User: The target is a UspA domain-containing protein.
Target sequence: MDIDLVLAPVDGSDQSERAAEYAIAVAERYDADLHLLFVIDERLHRDIDSGTVSATAIAEEHRAFTESIRERFHDAHDGVFETSSATAFSETRLMQTPGSVVLDVAEDLNADFIVVPREEGSEEAVGRAATYVIEYASQPVLTV
Starting nanobody, numbered sequentially: EVQLVESGGGLVQAGGSLRLSCVASGITISTHYMAWYRQPPGNERDWVATIINELTYYADSVKGRFTVSRDNAKNTLYLQMNSLEPEDTATYYCWDDSTDIWGQGTLVTVSS

Folding the sequences together gives this model.
Amino acid sequence: MDIDLVLAPVDGSDQSERAAEYAIAVAERYDADLHLLFVIDERLHRDIDSGTVSATAIAEEHRAFTESIRERFHDAHDGVFETSSATAFSETRLMQTPGSVVLDVAEDLNADFIVVPREEGSEEAVGRAATYVIEYASQPVLTV
Amino acid sequence: EVQLVESGGGLVQAGGSLRLSCVASGITISTHYMAWYRQPPGNERDWVATIINELTYYADSVKGRFTVSRDNAKNTLYLQMNSLEPEDTATYYCWDDSTDIWGQGTLVTVSS
């Protein structure tokens, strides 16, 4: 069994940070690369547009979160760290959800392993994805 | 080698417009989370605008005046700046989240 690429969807939450830590451990164990996927769902988009959440604060949080995970990955492992970002909604497509986006990206990247946080009644984008990812993923999935 | 190169800065009078470009090489940026930042003289670097896929977000101070866009065929990020004010004077930087790479910056000076 070859695990060359681990996918970790994140949204800046504590749960997704914990999941990313386990993804680093999996990538280290298998001598694999790590791809961090930052997910923006429709709720976060509406909160930014309405001014309920500061766009500046989200931008700073995103950068700080990604930088922190990058540093921890490279402290632990000498693999490739890449990121991408995706929206879990679309004005032009009928249905785009956190779970479906994670699986689409996993397929596009040929990810071998997916690490997601457990769905604990969270309103967070990535936490809401876990059940869908477990049910429909062709890859091994670790929920934490 | 991954590089981001900004251009289009210069001196402009208040009320004027400028279009900044950020040409990426060594990576394809079409789906990347990218942003513009600016650093006013003697101050810290401030977030200006973000683009992700088809979505854009702006700092309150520039909303309605600035537009970020991307030309995937040219692998280039743009910042259209309209109704410029002296407080917009800064060095503008392009940033790519995926690589954590910054450009060298392009200076914009807005005179009253």
């Amino acid at each position: 069994m070859d695990i060359d690429l681990v996918l970790a969807p994140v949204d800046g939450s504590d749960q997704s940070e914990r999941a990313a830590e386990y993804a680093i451990a999996v990538a280290e164990r298998y001598d694999a690369d790590l791809h961090l996927l930052f997910v923006i769902d429709e709720r976060l988009h509406r909160d930014i547009d309405s001014g309920t959440v500061s766009a500046t604060a989200i931008a700073e949080e995103h950068r700080a979160f990604t930088e922190s995970i990058r540093e921890r990955f490279h402290d632990a492992h000498d693999g490739v760290f890449e990121t991408s970002s995706a929206t879990a909604f679309s004005e032009t497509r009928l249905m785009q959800t956190p779970g479906s986006v994670v699986l689409d990206v996993a397929e596009d990247l040929n990810a071998d392993f997916i690490v997601v946080p457990r769905e604990e009644g969270s309103e967070e984008a990535v936490g809401r994805a876990a059940t869908y990812v477990i049910e429909y993923a062709s890859q091994p999935v670790l929920t934490v | 080698e991954v590089q981001l190169v900004e251009s289009g800065g210069g001196l402009v009078q208040a009320g004027g417009s400028l279009r900044l470009s950020c040409v990426a090489s060594g990576i394809t940026i079409s789906t990347h989370y990218m942003a513009w930042y600016r650093q006013p003289p003697g101050n810290e670097r401030d977030w200006v605008a973000t683009i992700i896929n088809e979505l854009t977000y702006y700092a309150d101070s520039v909303k309605g005046r600035f537009t970020v866009s991307r030309d995937n065929a040219k692998n280039t990020l743009y910042l259209q700046m309209n109704s410029l004010e002296p407080e917009d004077t800064a060095t503008y930087y392009c940033w790519d989240d995926s690589t954590d790479i910054w450009g060298q910056g392009t200076l914009v000076t807005v005179s009253s």

All the structures and effects discussed here come from computational prediction, not from measurement.

True or false: Y33W, Y57H and D97G together would boost predicted affinity.

Model: False; predicted affinity drops sharply. In the starting design, Tyr33 rests against the target's His62 and Ser85, Tyr57 hydrogen-bonds to its His45, and Asp97 to its His62 and Thr83. Glycine has no side chain for such bonds, but the variant cannot be placed reliably, so the cause is uncertain.

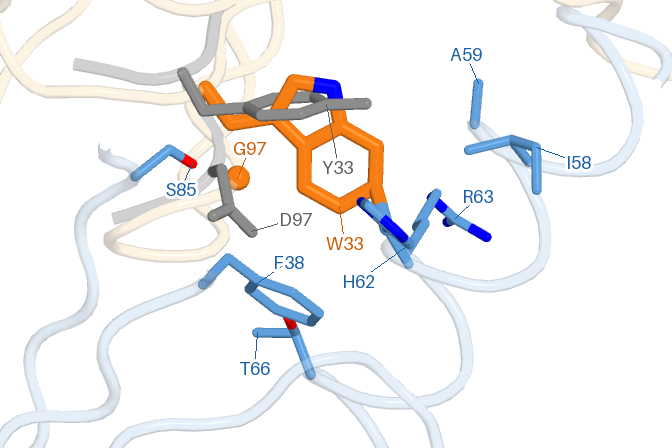
Y33W and D97G near the target's His62 and Ser85, with old side chains gray, new ones orange and target residues blue. Throughout, dashed lines are the polar contacts of just the one model drawn; only those that persist from model to model count as bonds in the text.

User: What would you expect A59R to do to predicted binding strength?

Model: Probably strengthen it greatly, making this the current lead. Both alanine and arginine only graze the target's Thr56, so direct contacts don't explain the gain. Elsewhere, the binder's Thr31 gains a backbone hydrogen bond with the target's Ser85, perhaps reflecting a small shift in fit.

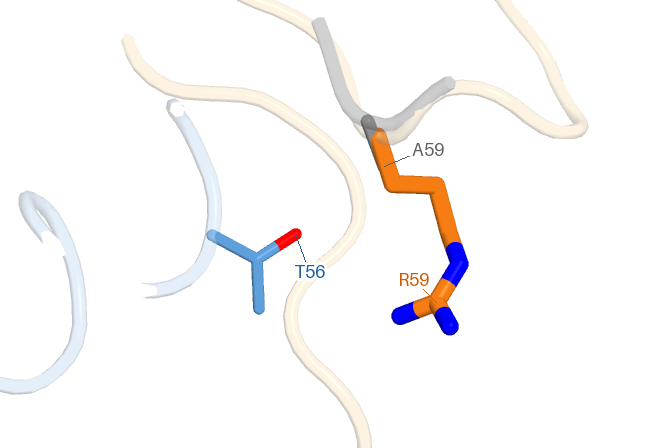
A59R beside the target's Thr56.

User: Do R59A and D100N sacrifice predicted binding strength?

Model: Yes, predicted strength falls. Asn100 hydrogen-bonds to the target's Glu67 and leans on its Arg70, which Asp100 only brushed. That apparently cannot make up for giving back Arg59.

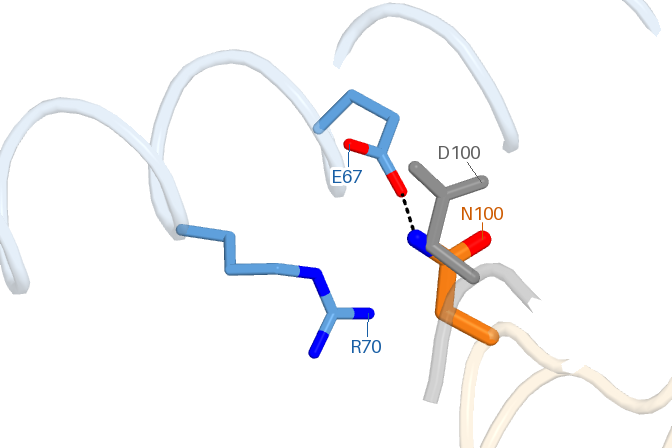
D100N with the target's Glu67 and Arg70.

User: What is the expected affinity change with L55F, Y57V and D97L?

Model: A large decrease is predicted, with no dependable pose. Leucine cannot make Asp97's hydrogen bonds to the target's His62, Thr66 and Thr83, nor valine Tyr57's bond to its His45. Phenylalanine also adds bulk where Leu55 meets the target's His45, Thr87 and Phe89. Any of these could contribute.

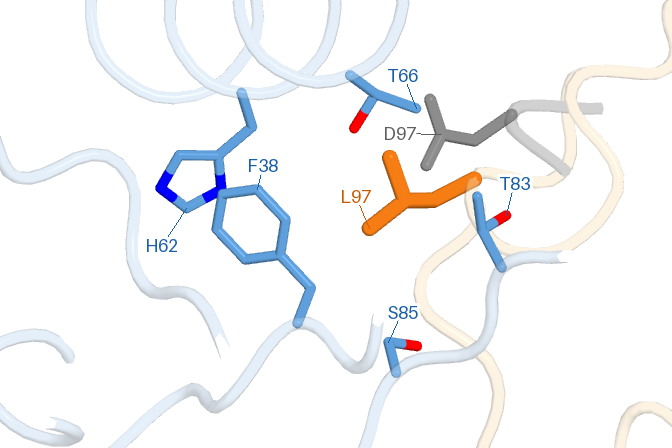
D97L near the target's His62, Thr66 and Thr83.

User: Relative to the current lead, would Y33L and D97E raise or lower predicted binding?

Model: Raise it, by the prediction, so both are kept. Leu33 touches the target's Ser85 instead of its His62. Glu97 keeps the hydrogen bond to His62, gives up Thr66, and reaches the side chain and backbone of Ser85. The longer acid may suit this exposed strand, though neither change appears alone.

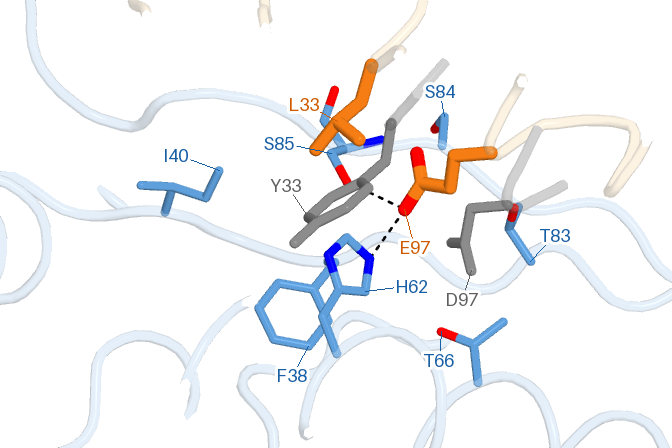
D97E and Y33L near the target's His62, Ser84 and Ser85.

User: What are L33D, L55F and E97H likely to do to predicted binding?

Model: Likely diminish it greatly. Asp33 adds hydrogen bonds to the target's Ser85, and Phe55 extends to its Glu91. However, His97 loses the bond to the target's His62, and the binder's Ile52 leaves the target's Ile40, Ala86 and Thr87. New polar contacts seem a poor exchange for these.

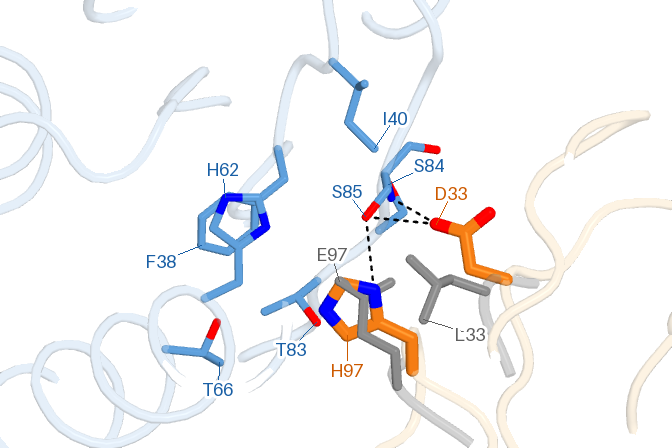
E97H and L33D near the target's His62, Thr83 and Ser85.

User: True or false: I52E with L55A would boost predicted affinity.

Model: False; predicted affinity plunges, and no convincing complex forms. Ile52 and Leu55, both in CDR2, cover a patch including the target's Ile40, Ala86 and Phe89. Putting a charge against this greasy surface while shrinking the neighbouring side chain probably spoils the packing.

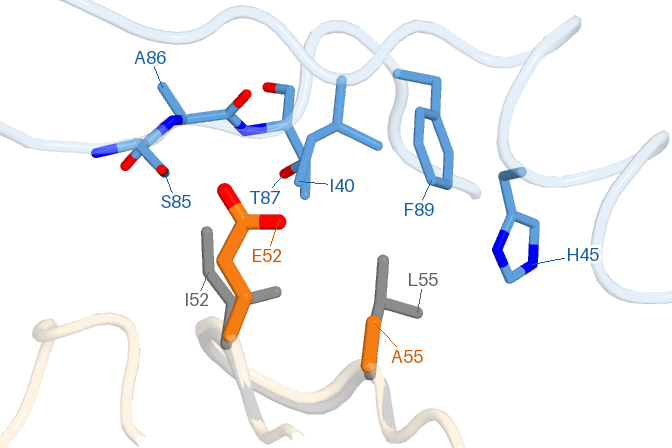
I52E and L55A laid onto the earlier design's pose, near the target's Ile40, Thr87 and Phe89.

User: What would you expect from Y57F and W95Y?

Model: Binding is predicted to be much weaker. Phe57 still lies against the target's His45 and Ile48 and adds Ile40, but lacks the hydroxyl that bonded to His45. Tyr95, like the tryptophan, contacts the target's Arg63, though with a smaller ring. Either change could be responsible.

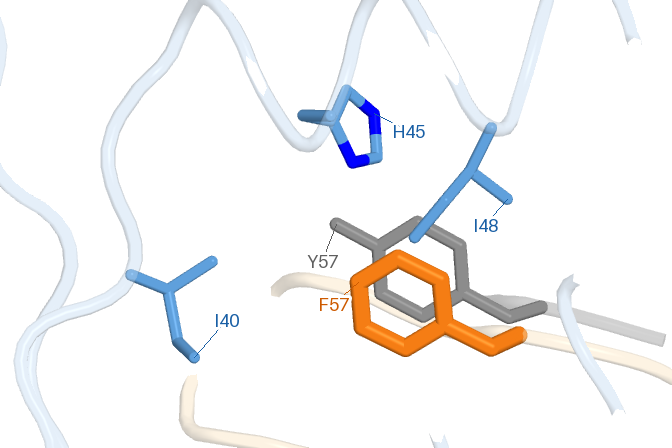
Y57F with the target's Ile40, His45 and Ile48.

User: Do I52L and E97D sacrifice modelled binding strength?

Model: Yes, predicted strength declines. Leu52 misses the target's Ile40. Asp97 still hydrogen-bonds to the target's His62 and Ser85, but loses Ser84 and the Ser85 backbone. Side-chain shape and reach seem to matter even when the chemistry is conserved.

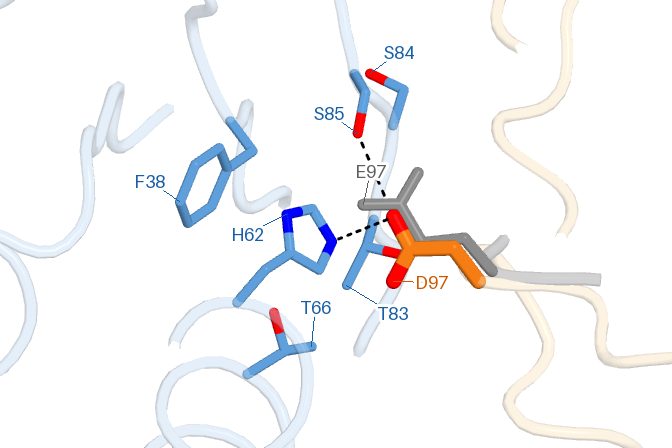
E97D near the target's His62, Ser84 and Ser85.

User: What affinity change is expected with E97D and S98G?

Model: A predicted decrease. Asp97 again falls short of the target's Ser85 backbone, and no longer presses against its His62 or Ser84. Gly98 gives up serine's hydrogen bond to the target's Thr83 backbone. Two losses with Asp97 suggest that glutamate fits better.

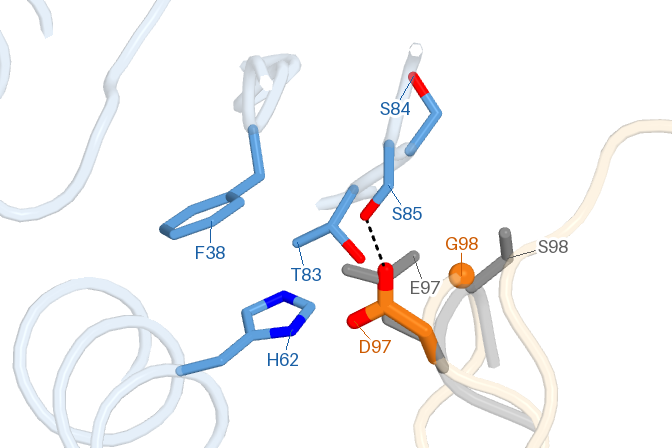
E97D and S98G near the target's His62, Thr83 and Ser85.

User: Compared with the current lead, would L33F, L55I and Y58L raise or lower predicted binding?

Model: Lower it, most likely. Phe33 adds contact with the target's His62, and binder position 58 hardly meets the target either way. Ile55 keeps the target's Phe89 but loses His45 and Thr87, so branching nearer the backbone may fit poorly here.

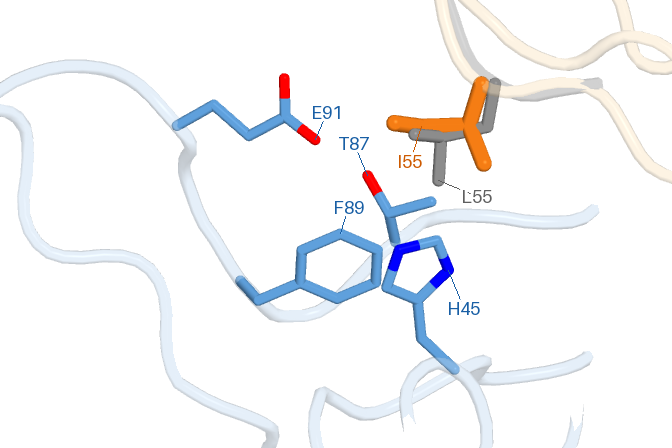
L55I with the target's His45, Thr87 and Phe89.

User: What are E97H and S98H likely to do to modelled binding?

Model: Likely diminish it severely, leaving no trustworthy pose. Glu97 and Ser98, in CDR3, hydrogen-bond to the target's strand at Thr83 and Ser85. Two rings may crowd that strand, and histidine lacks the carboxylate that engaged the target's His62.

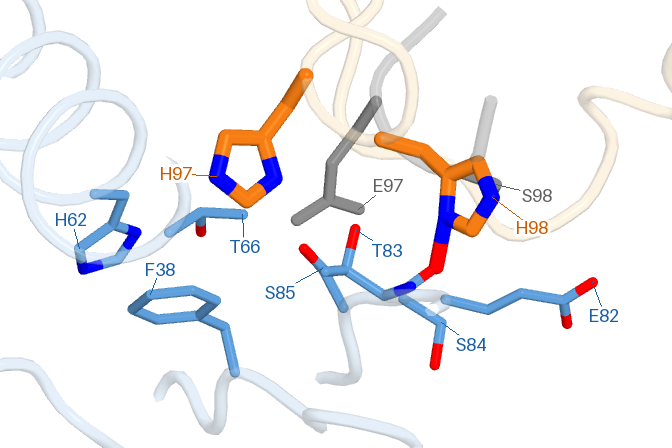
E97H and S98H near the target's His62, Thr83 and Ser85.

User: True or false: T31N would boost predicted affinity.

Model: False; predicted affinity stays about level, and the current lead stands. Neither threonine nor asparagine holds a lasting target contact at this CDR1 position. The binder's Asn53 gains a hydrogen bond to the target's Thr87, without evident benefit.

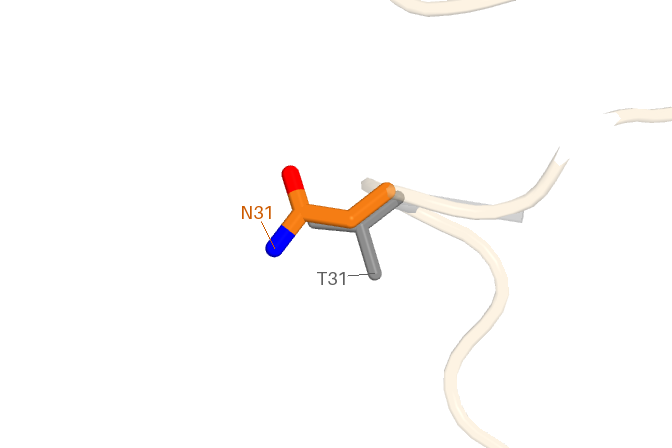
T31N, with no target residue close enough to draw.

User: What would you expect Y57S, W95S and E97L to do?

Model: Probably weaken predicted binding drastically; the binder finds no reliable placement. The serines remove aromatic rings that lay against the target's His45, Ile48 and Arg63, while leucine removes the acid bonding to its His62 and Ser85. Their separate costs can't be distinguished.

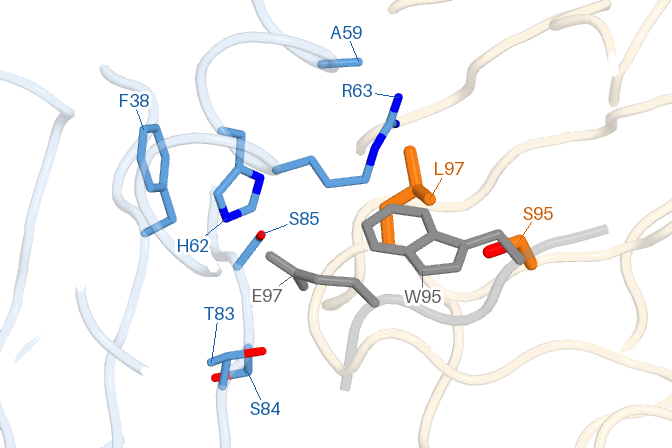
E97L and W95S near the target's His62, Arg63 and Ser85.

User: Do L33F, I52W and E97Q sacrifice computed binding strength?

Model: Yes, heavily in the prediction, and the pose is uncertain. Phenylalanine and tryptophan add bulk where Leu33 and Ile52 both touched the target's Ser85, possibly crowding it. Glutamine keeps Glu97's length but loses its charge.

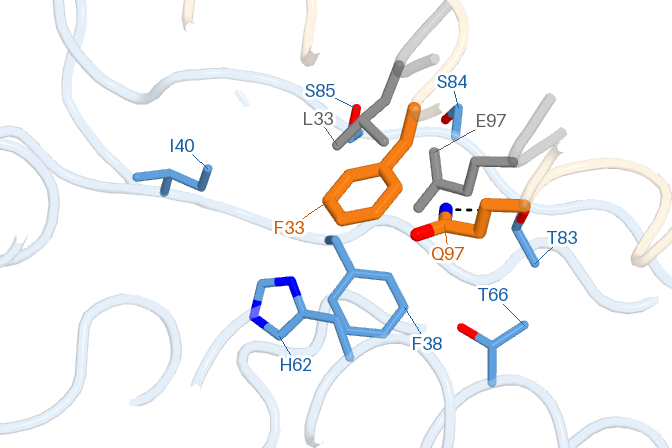
E97Q and L33F near the target's His62 and Ser85.

User: What affinity change is expected with L33Y, N53E and S98G?

Model: A predicted increase, giving a new current lead. Tyr33 touches the target's His62 as well as Ser85. Asn53 only skimmed the target's Thr87, whereas Glu53 hydrogen-bonds to its side chain and backbone. These gains plausibly outweigh Gly98 losing the bond to the target's Thr83, though no change is isolated.

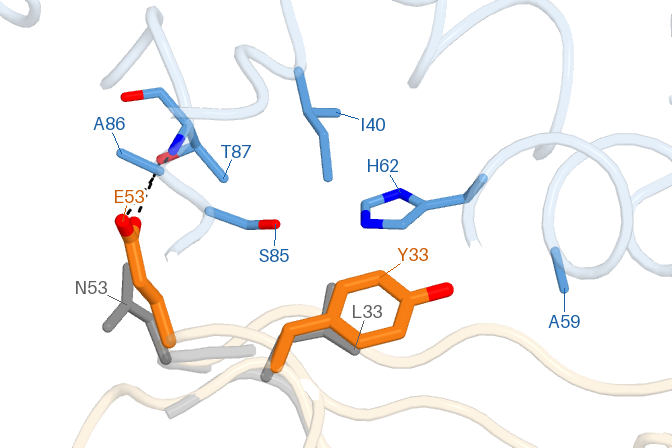
L33Y and N53E near the target's His62, Ser85 and Thr87.

User: Would E53N, E97Q and D100N raise or lower predicted binding from there?

Model: Lower it steeply, most likely. Asn53 loses the hydrogen bonds to the target's Thr87, and Gln97 those to its His62 and Ser85. Asn100 trades a salt bridge with the target's Arg70 for a hydrogen bond to its Glu67. Neutral amides seem unable to replace these acids collectively.

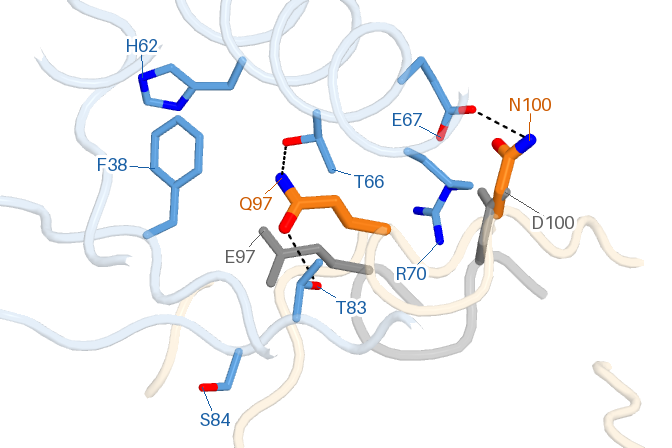
E97Q and D100N near the target's His62, Glu67 and Arg70.

User: What are Y33Q, L55E and R59K likely to do to predicted binding?

Model: Likely diminish it greatly. Gln33 hydrogen-bonds to the target's Ser85 but leaves its His62. Glu55 loses the target's His45 and puts a charge beside its Phe89, probably a poor match. Lys59, like arginine, just grazes the target's Thr56. The binder's Glu97 also loses its bond to His62.

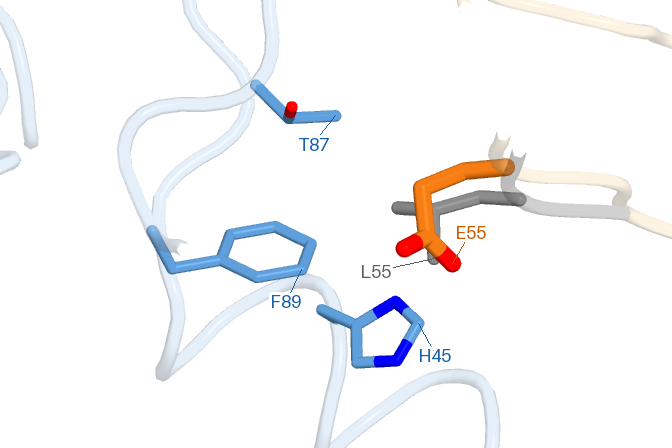
L55E with the target's His45, Thr87 and Phe89.

User: Which design is best overall, and what does this target want?

Model: The best carries A59R, N53E, D97E and S98G, with Tyr33 restored. It has a confidently modelled interface and is predicted to bind far better than the start.
Final sequence: EVQLVESGGGLVQAGGSLRLSCVASGITISTHYMAWYRQPPGNERDWVATIIEELTYYRDSVKGRFTVSRDNAKNTLYLQMNSLEPEDTATYYCWDEGTDIWGQGTLVTVSS

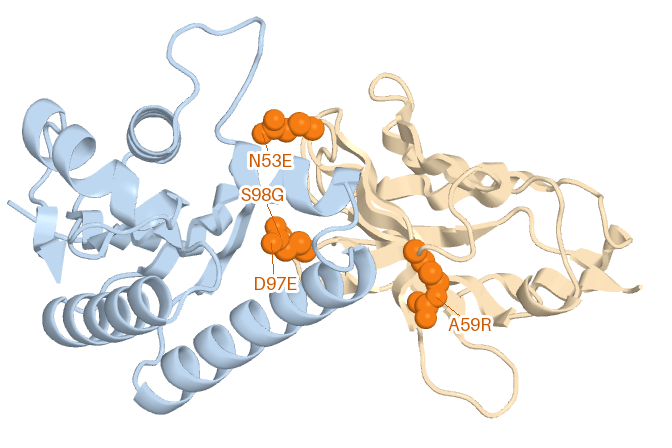
The final complex, with the target pale blue, the binder pale orange and side chains differing from the start as orange spheres.

The predictions favor acids at the target's exposed strand: Glu97 reaching its His62 and Ser85, and Glu53 at its Thr87. They favor nonpolar Ile52 and Leu55 over the target's Ile40 and Phe89, Tyr57 bonding to its His45, and tyrosine or leucine at binder position 33. The binder's Trp95 and Trp102 rest on the target's Arg63, Trp47 on its helix around Thr56, and Asp100 pairs with its Arg70. Arg59 gives the only gain traced to a single change, despite minimal contact.

Most other preferences are inferred from combined changes. With that caution, the predictions argue against removing the acid at binder position 97, putting charge at 52 or 55, stripping the hydroxyl from Tyr57, or shrinking Trp95.